# Interface edits in an antibody Fv designed against an acyl carrier protein

The target was an acyl carrier protein from Pseudonocardiaceae.

Target sequence: MTREDLSAAVVEELAAELTLGEHQVADTDELTGLPGSGSVQLLRVAARLERRFDIEFSDQGLFEAKTVGELTALVAEGLSVRGGA

Starting Fv, numbered sequentially along each chain: VH: DVQLQESGPSLVKPSQTLSLTCSVTGDSISSRAWSWIRKFPGNRLEYMGYVGNEDYTYYNPSLKSRISITRDTSKNQYYLDLNSVTTEDTATYYCANDRFDYWGQGTLVTVSA VL: DIVLTQSPATLSVTPGNSVSLSCRASQSIEDFFHWYQQKSHESPRLLIKYATRLASGIPSRFRGRGRGTRFRLSINSVETEDFGMYFCQQSYSHPVTFGGGTKLEIK

Backbone model:
Amino acid sequence: MTREDLSAAVVEELAAELTLGEHQVADTDELTGLPGSGSVQLLRVAARLERRFDIEFSDQGLFEAKTVGELTALVAEGLSVRGGA
Amino acid sequence: DVQLQESGPSLVKPSQTLSLTCSVTGDSISSRAWSWIRKFPGNRLEYMGYVGNEDYTYYNPSLKSRISITRDTSKNQYYLDLNSVTTEDTATYYCANDRFDYWGQGTLVTVSA
Amino acid sequence: DIVLTQSPATLSVTPGNSVSLSCRASQSIEDFFHWYQQKSHESPRLLIKYATRLASGIPSRFRGRGRGTRFRLSINSVETEDFGMYFCQQSYSHPVTFGGGTKLEIK
């Protein structure tokens, strides 16, 4: 998985959940600033990403991620700590 | 422990389709992404693509219309199909998981008349 | 495509000494960068993931550092089992690419 893949997946899941075009979601955008965002919507996006990449987000990581790019970094972190089995 | 094993023909004729199977043991393929990589003579490695959860795929643009990567979760296997091969496709083919911490042994495929 | 340039092409070392291998990216790849070892007749083995994180089962004598365009792999007190090829790999953008390799051989 590349950062490009991770970013595209995060953008895709956010756009689908919030009923946005993918061009409306930029890496620097704040998650809470996206049209239609709320805690339920963002938790559903997080759950979809966990399932898609076979990762688990920490509660603290999800709380601290503020931007689209930071959510992408959190996905990468999840992949980086799951070594071997 | 997770183990991957490539299988398929070692000799393929030009213009035919190269078809390989990766058999995975010690884990289910349904929850992870699974990749194909090849190593050419002269030690050049090329990433070919992956198939992942919900059958999302990525294919290297250098192979785009020629490559297909699929899976069968009931057999715990995933597959490489590479169409219209030439002698330039002669390489050792590896299967690996998405983070490349598990690799198969590799299988040499020679493309020759 | 992002080009990864490894140097040196060959590195000769006496067991017990320490070495460092370099990989340079043609553009910033942040820490989406990984190191692999490949011995003769074996598949590649992941050593370092995300520039600095030791992969599962890899001895602590291996250490990675770098971010952006310049990356290094250090091996403290090289052991006889460490000789072979070392490849860098970027996962920043498509297509995924590998470096041309560094051969670590006995002096």

All structures, and all judgements of whether an edit strengthened, weakened or preserved binding, were computed rather than measured.

## 1. Heavy positions 50 and 99

In the variant with heavy Y50→I and R99→H, predicted binding was about as strong as in the starting design, which remained the reference. In CDR-H3, heavy R99 had hydrogen-bonded to the backbone of target L79 but lay near the like-charged target R82. Histidine hydrogen-bonded to that arginine instead, heavy I50 lost a marginal contact with target D5, and the pose shifted. Relief of repulsion may have offset the lost contacts.

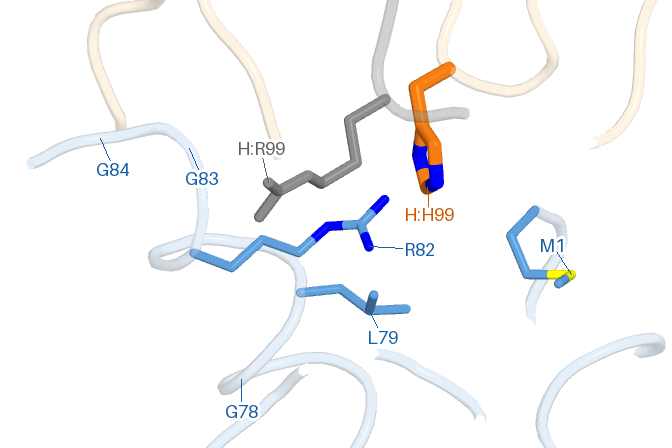
Heavy R99→H near target L79 and R82, with the old side chain gray, the new one orange and target residues blue. The close-ups each come from a single predicted structure, whose polar contacts are dashed; the description keeps to bonds found in a majority of the models.

## 2. Light positions 91 and 96

Light S91→L and V96→I seemed to hurt predicted binding severely. Both CDR-L3 positions had bordered target T2, and light S91 had shared a backbone hydrogen bond with target R3. The variant could not be placed reliably on the target, possibly because larger side chains crowded this close approach.

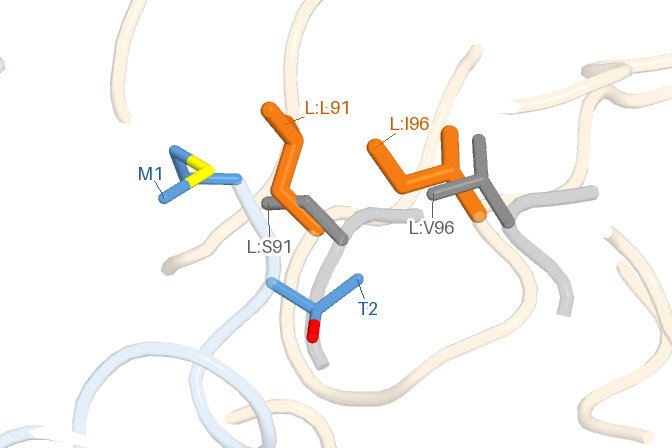
Light S91→L and V96→I, overlaid on the reference pose, beside target M1 and T2.

## 3. Light positions 32, 50, 92 and 93

The edits were light F32→K, Y50→M, Y92→K and S93→D, and the modelled hold on the target became far looser. Light F32 and Y92 had rested against target R3, light Y50 against target S80, and light S93 against target E4. No dependable pose emerged. Repulsion was a plausible cause, since two lysines would flank an arginine and an aspartate would face a glutamate.

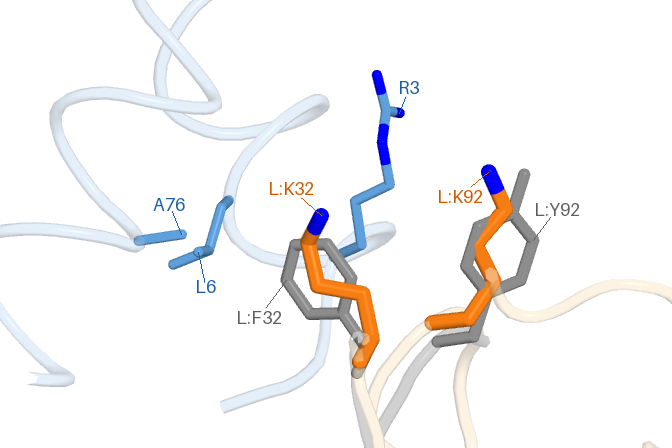
Light Y92→K and F32→K, overlaid on the reference pose, near target R3 and A76.

## 4. Light positions 32 and 53

With light F32→R and R53→Q, the computed interface was likely worse than that of the reference. Light F32, in CDR-L1, had covered target R3 and A76, while light R53, in CDR-L2, had hydrogen-bonded to target S80. The new pose was uncertain, but replacing a ring with a positive charge beside target R3 may again have been costly.

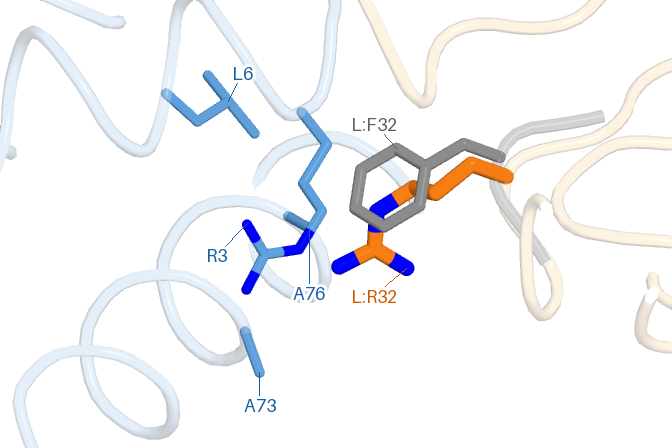
Light F32→R, overlaid on the reference pose, near target R3, A73 and A76.

## 5. Heavy position 102 and light positions 91 and 94

Introduced together, heavy Y102→N and light S91→Y and H94→Y were a large setback for predicted binding. Heavy Y102 had made no stable contact, whereas light H94 had touched target T2 and hydrogen-bonded to target E4 and D5. No reliable pose was found, perhaps because two tyrosines overfilled the space around the target's N-terminus.

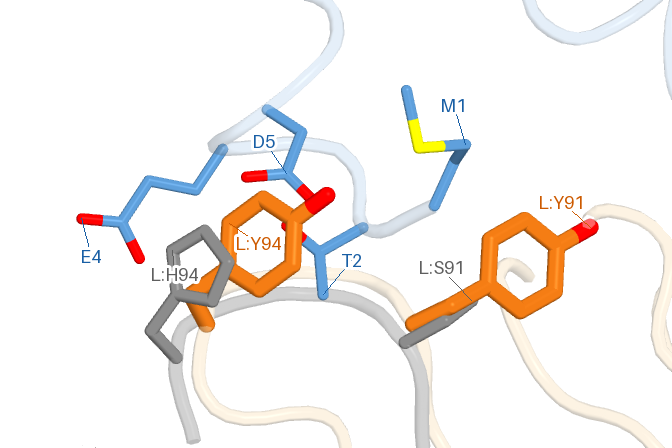
Light H94→Y and S91→Y, overlaid on the reference pose, near target T2, E4 and D5.

## 6. Light positions 32 and 94

In the variant with light F32→Y and H94→N, predicted binding was stronger than in the reference. Light Y32 preserved the aromatic packing on target R3 and A76. Light N94, a compact donor and acceptor, kept the hydrogen bonds to target E4 and D5 and added one to target T2. Further bonds joined heavy Y50 to target D5 and light S93 to target E4. This richer polar network probably helped, and both edits were carried forward.

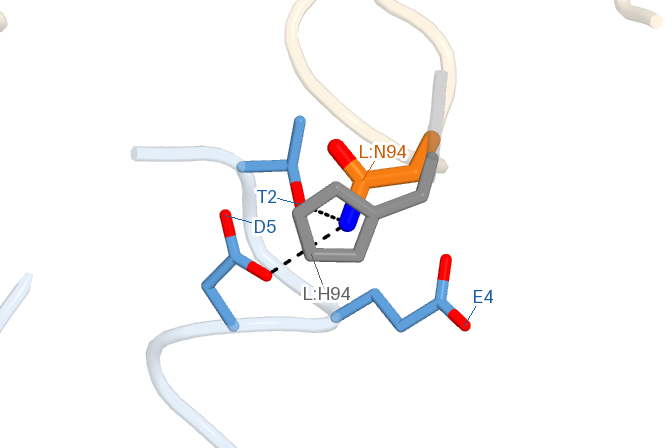
Light H94→N beside target T2, E4 and D5.

## 7. Heavy position 98 and light positions 32 and 50

Heavy D98→G with light Y32→V and Y50→F appeared to do great harm to modelled binding. Heavy D98 had only grazed target M1, while the light-chain tyrosines had lain against target R3, A76 and S80. The variant had no trustworthy pose. Valine may have been too short to replace a ring, and glycine may have loosened CDR-H3.

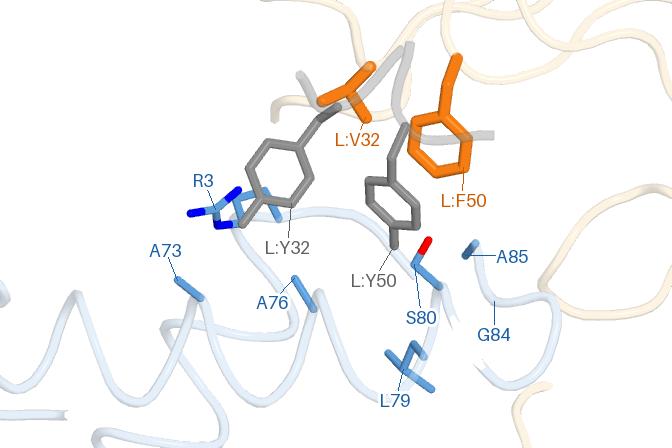
Light Y32→V and Y50→F near target R3, A76 and S80.

## 8. Heavy position 98 and light position 92

After heavy D98→S and light Y92→D, the predicted grip on the target was much looser. Light Y92 had packed against target R3 and shared a backbone hydrogen bond with target E4. Although aspartate can pair with arginine, no convincing pose resulted. Losing the ring and placing an acid near target E4 could explain this, but the heavy-chain edit may also have contributed.

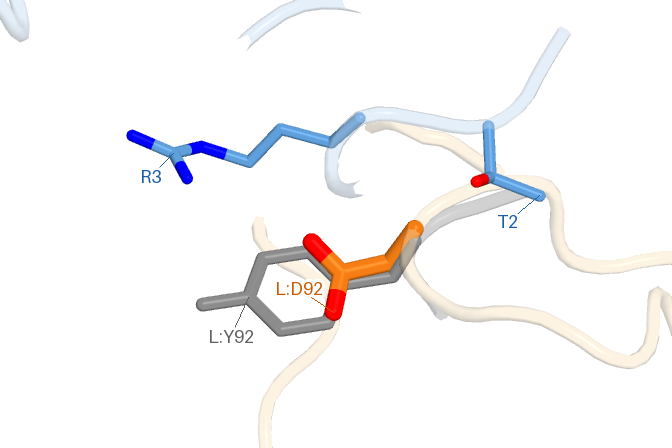
Light Y92→D, overlaid on the reference pose, beside target T2 and R3.

## 9. Heavy positions 53 and 99 and light position 92

With heavy N53→H and R99→N and light Y92→W, the computed interface was likely far better than that of the reference. Heavy H53, in CDR-H2, settled against target R52, which asparagine had only brushed. Heavy N99 gave up most of the packing on target L79 and R82 but removed a positive charge beside the latter. Light W92 stayed against target R3 and added a backbone hydrogen bond to it.

Elsewhere, heavy R32 gained contacts with target R52 and D54, while light E30 lost its salt bridge to target R3 and light S93 its hydrogen bond to target E4. Better packing and less repulsion presumably outweighed these losses. All three edits entered the reference.

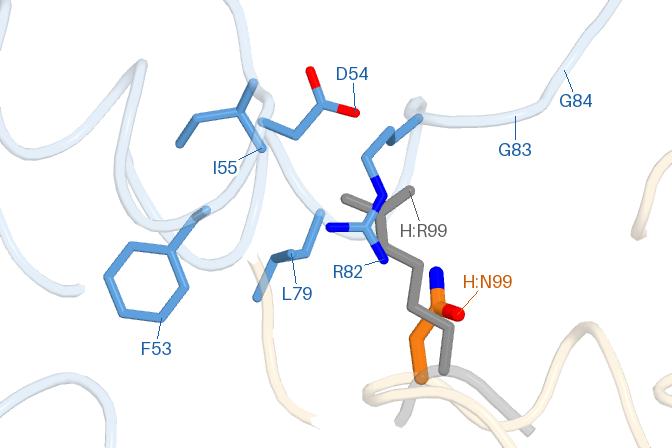
Heavy R99→N near target L79 and R82.

## 10. Heavy position 101 and light position 93

Introduced into this reference, heavy D101→Y and light S93→N were a setback for predicted binding. Heavy D101 had skimmed target R82, whereas tyrosine lay against target G84 and A85. Light N93, like the serine, scarcely met target T2 and E4. Packing on a probably flexible C-terminus may have been worth little, and heavy R32 lost its backbone hydrogen bond to target R52.

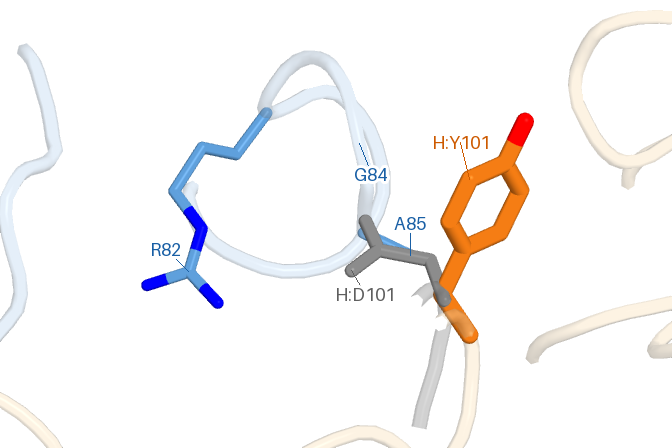
Heavy D101→Y near target R82, G84 and A85.

## 11. Heavy position 53 and light positions 52, 92 and 94

In the variant with heavy H53→D and light T52→N, W92→Y and N94→H, predicted binding was far weaker than in the reference. Heavy D53 lost the contact with target R52 despite its complementary charge, and heavy R32 lost contacts with target R52 and R82. The two CDR-L3 reversions kept their hydrogen bonds, and light position 52 stayed off the interface. The contacts thus pointed towards heavy position 53, without excluding a cost from the reversions.

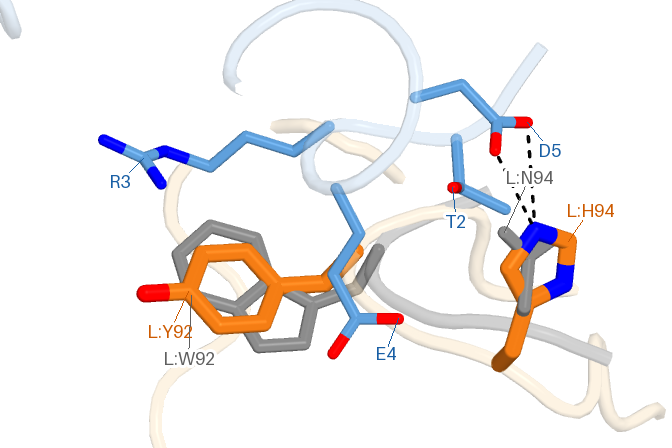
Light N94→H and W92→Y beside target T2, R3, E4 and D5.

## 12. Heavy positions 98 and 99 and light positions 32 and 94

Heavy D98→Q and N99→S with light Y32→L and N94→V seemed to impair modelled binding greatly. In the reference, heavy D98 had come to form a salt bridge with target R82 and a backbone hydrogen bond with target M1. The variant could not be positioned with confidence. Removing that charge, the ring of light Y32 and the amide of light N94 may have weakened several anchors at once.

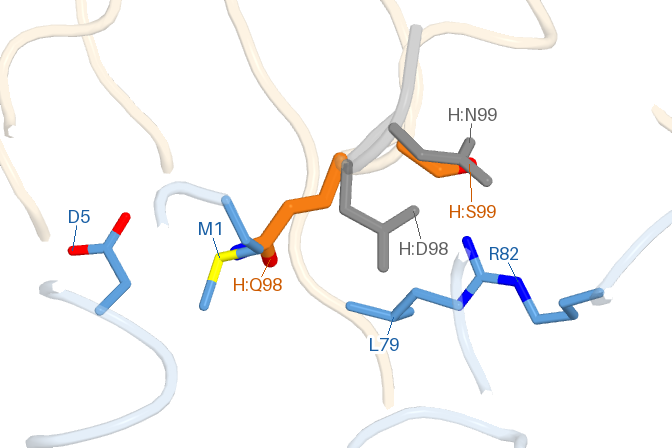
Heavy D98→Q and N99→S, overlaid on the reference pose, near target M1, L79 and R82.

## 13. Heavy positions 56 and 101 and light positions 52 and 91

The edits were heavy Y56→K and D101→E and light T52→N and S91→A, and the predicted hold became tighter. Heavy Y56 had made no lasting contact, but lysine reached from CDR-H2 to form a salt bridge with target E12. Light A91 retained the backbone bond to target R3, heavy E101 remained peripheral, and light N52 made no steady contact. The salt bridge was the likeliest source of the gain, which came although heavy R32 lost some contacts. All four edits were kept.

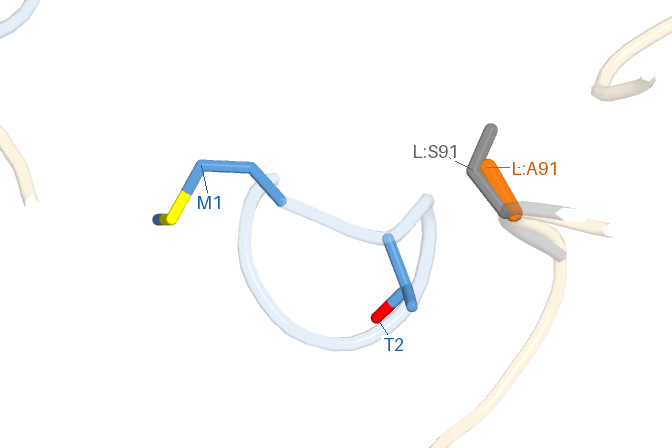
Light S91→A beside target M1 and T2.

## 14. Heavy positions 56 and 98 and light positions 50 and 56

With heavy K56→E and D98→E and light Y50→N and S56→T, the computed interface was likely far worse than that of the reference. Heavy E56 paired with target R52 but set a negative charge beside target E12. Light N50 exchanged packing on target A76 and S80 for a hydrogen bond to the serine. Heavy E98 reproduced the aspartate's contacts, and light T56 stayed marginal, so the charge reversal and lost ring were the more plausible causes.

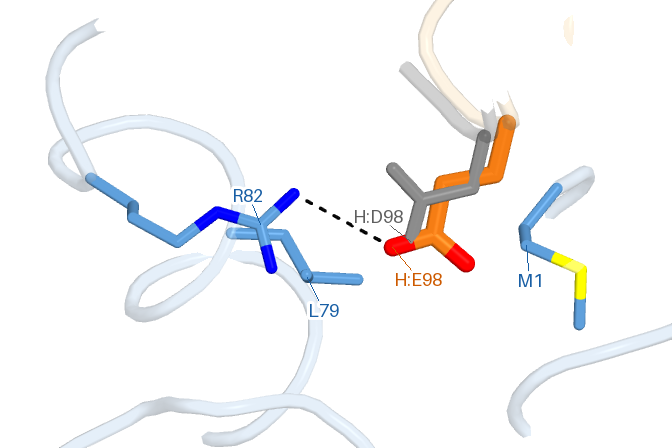
Heavy D98→E near target M1, L79 and R82.

## 15. Heavy positions 29, 32 and 100 and light position 54

Introduced together, heavy I29→V, R32→K and F100→L and light L54→R improved predicted binding. In CDR-H1, heavy K32 kept the arginine's packing on target F53 and D54 and its salt bridge to the latter. The other edited residues had no steady target contact before or after, although heavy A33 newly met target M1. The contacts did not clearly explain the gain. This variant became the reference.

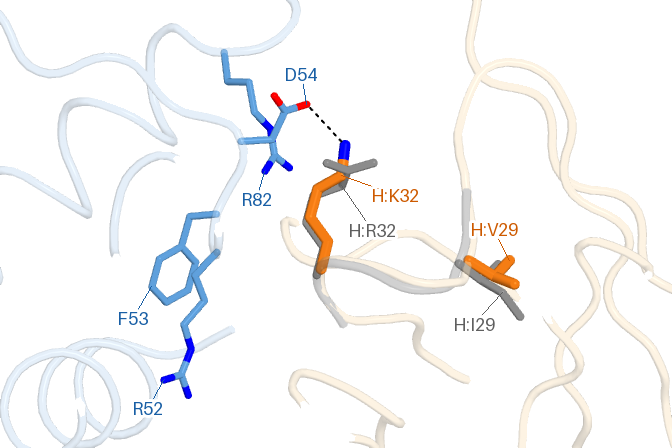
Heavy R32→K and I29→V with target R52, F53, D54 and R82.

## 16. Heavy position 101 and light positions 32, 49 and 50

In the variant with heavy E101→D and light Y32→K, K49→R and Y50→F, predicted binding was weaker than in the reference. Light K32 still touched target R3 but no longer target A76. Light R49, in the framework, kept its bond to the backbone of target S80, and light F50 packed as tyrosine had. Heavy D101 lost a faint contact, while heavy K32 and A33 lost their packing on target F53 and M1, respectively. Losing the ring at light position 32 was again a plausible cause, though not an isolated one.

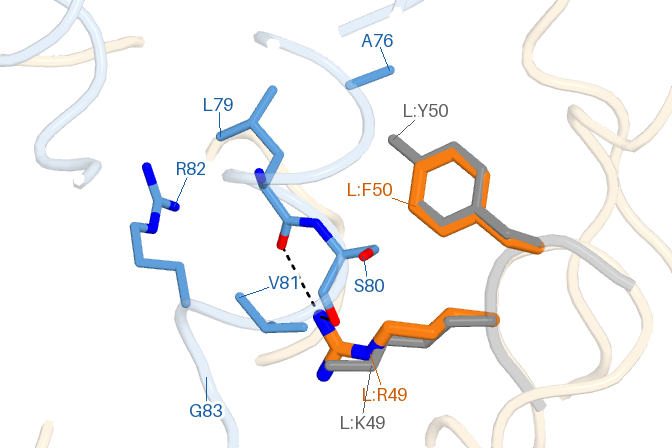
Light K49→R and Y50→F near target A76, L79 and S80.

## What the predictions favored

The best design was variant 15, which combined the edits of variants 6, 9, 13 and 15 and was predicted to bind far better than the starting Fv, with a confidently modelled interface.

Final sequence: VH: DVQLQESGPSLVKPSQTLSLTCSVTGDSVSSKAWSWIRKFPGNRLEYMGYVGHEDKTYYNPSLKSRISITRDTSKNQYYLDLNSVTTEDTATYYCANDNLEYWGQGTLVTVSA VL: DIVLTQSPATLSVTPGNSVSLSCRASQSIEDYFHWYQQKSHESPRLLIKYANRRASGIPSRFRGRGRGTRFRLSINSVETEDFGMYFCQQAWSNPVTFGGGTKLEIK

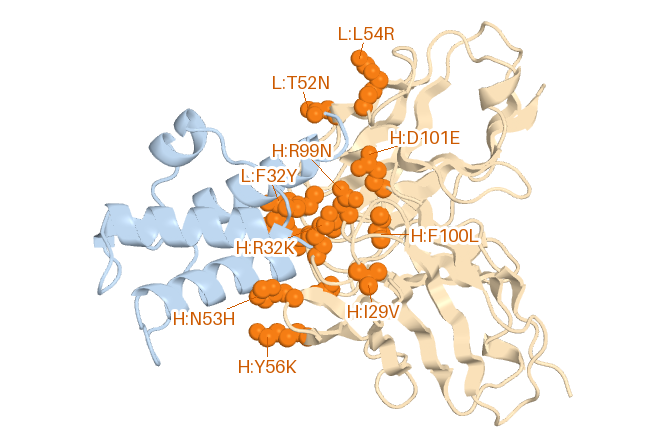
The whole final complex, with the target pale blue, the binder pale orange and side chains that differ from the start as orange spheres.

The predictions favored a binder that held the target's N-terminal residues, M1 to D5, through backbone hydrogen bonds and close packing. This meant a small residue at light 91, asparagine at light 94, and aromatic rings at light 32 and 92 around target R3, with heavy Y50 bonding to target D5. Light K49, Y50 and R53 covered the helix at target A76 and S80. On the heavy chain, the favored design paired K32 with target D54, K56 with target E12 and D98 with target R82, while setting H53 against target R52 and leaving position 99 uncharged.

The predictions disfavored variants with bulk at light 91, non-aromatic residues at light 32, 50 or 92, acids at heavy 53 or 56, or a replacement for heavy D98. Because every variant combined several edits, each of these preferences remained an inference.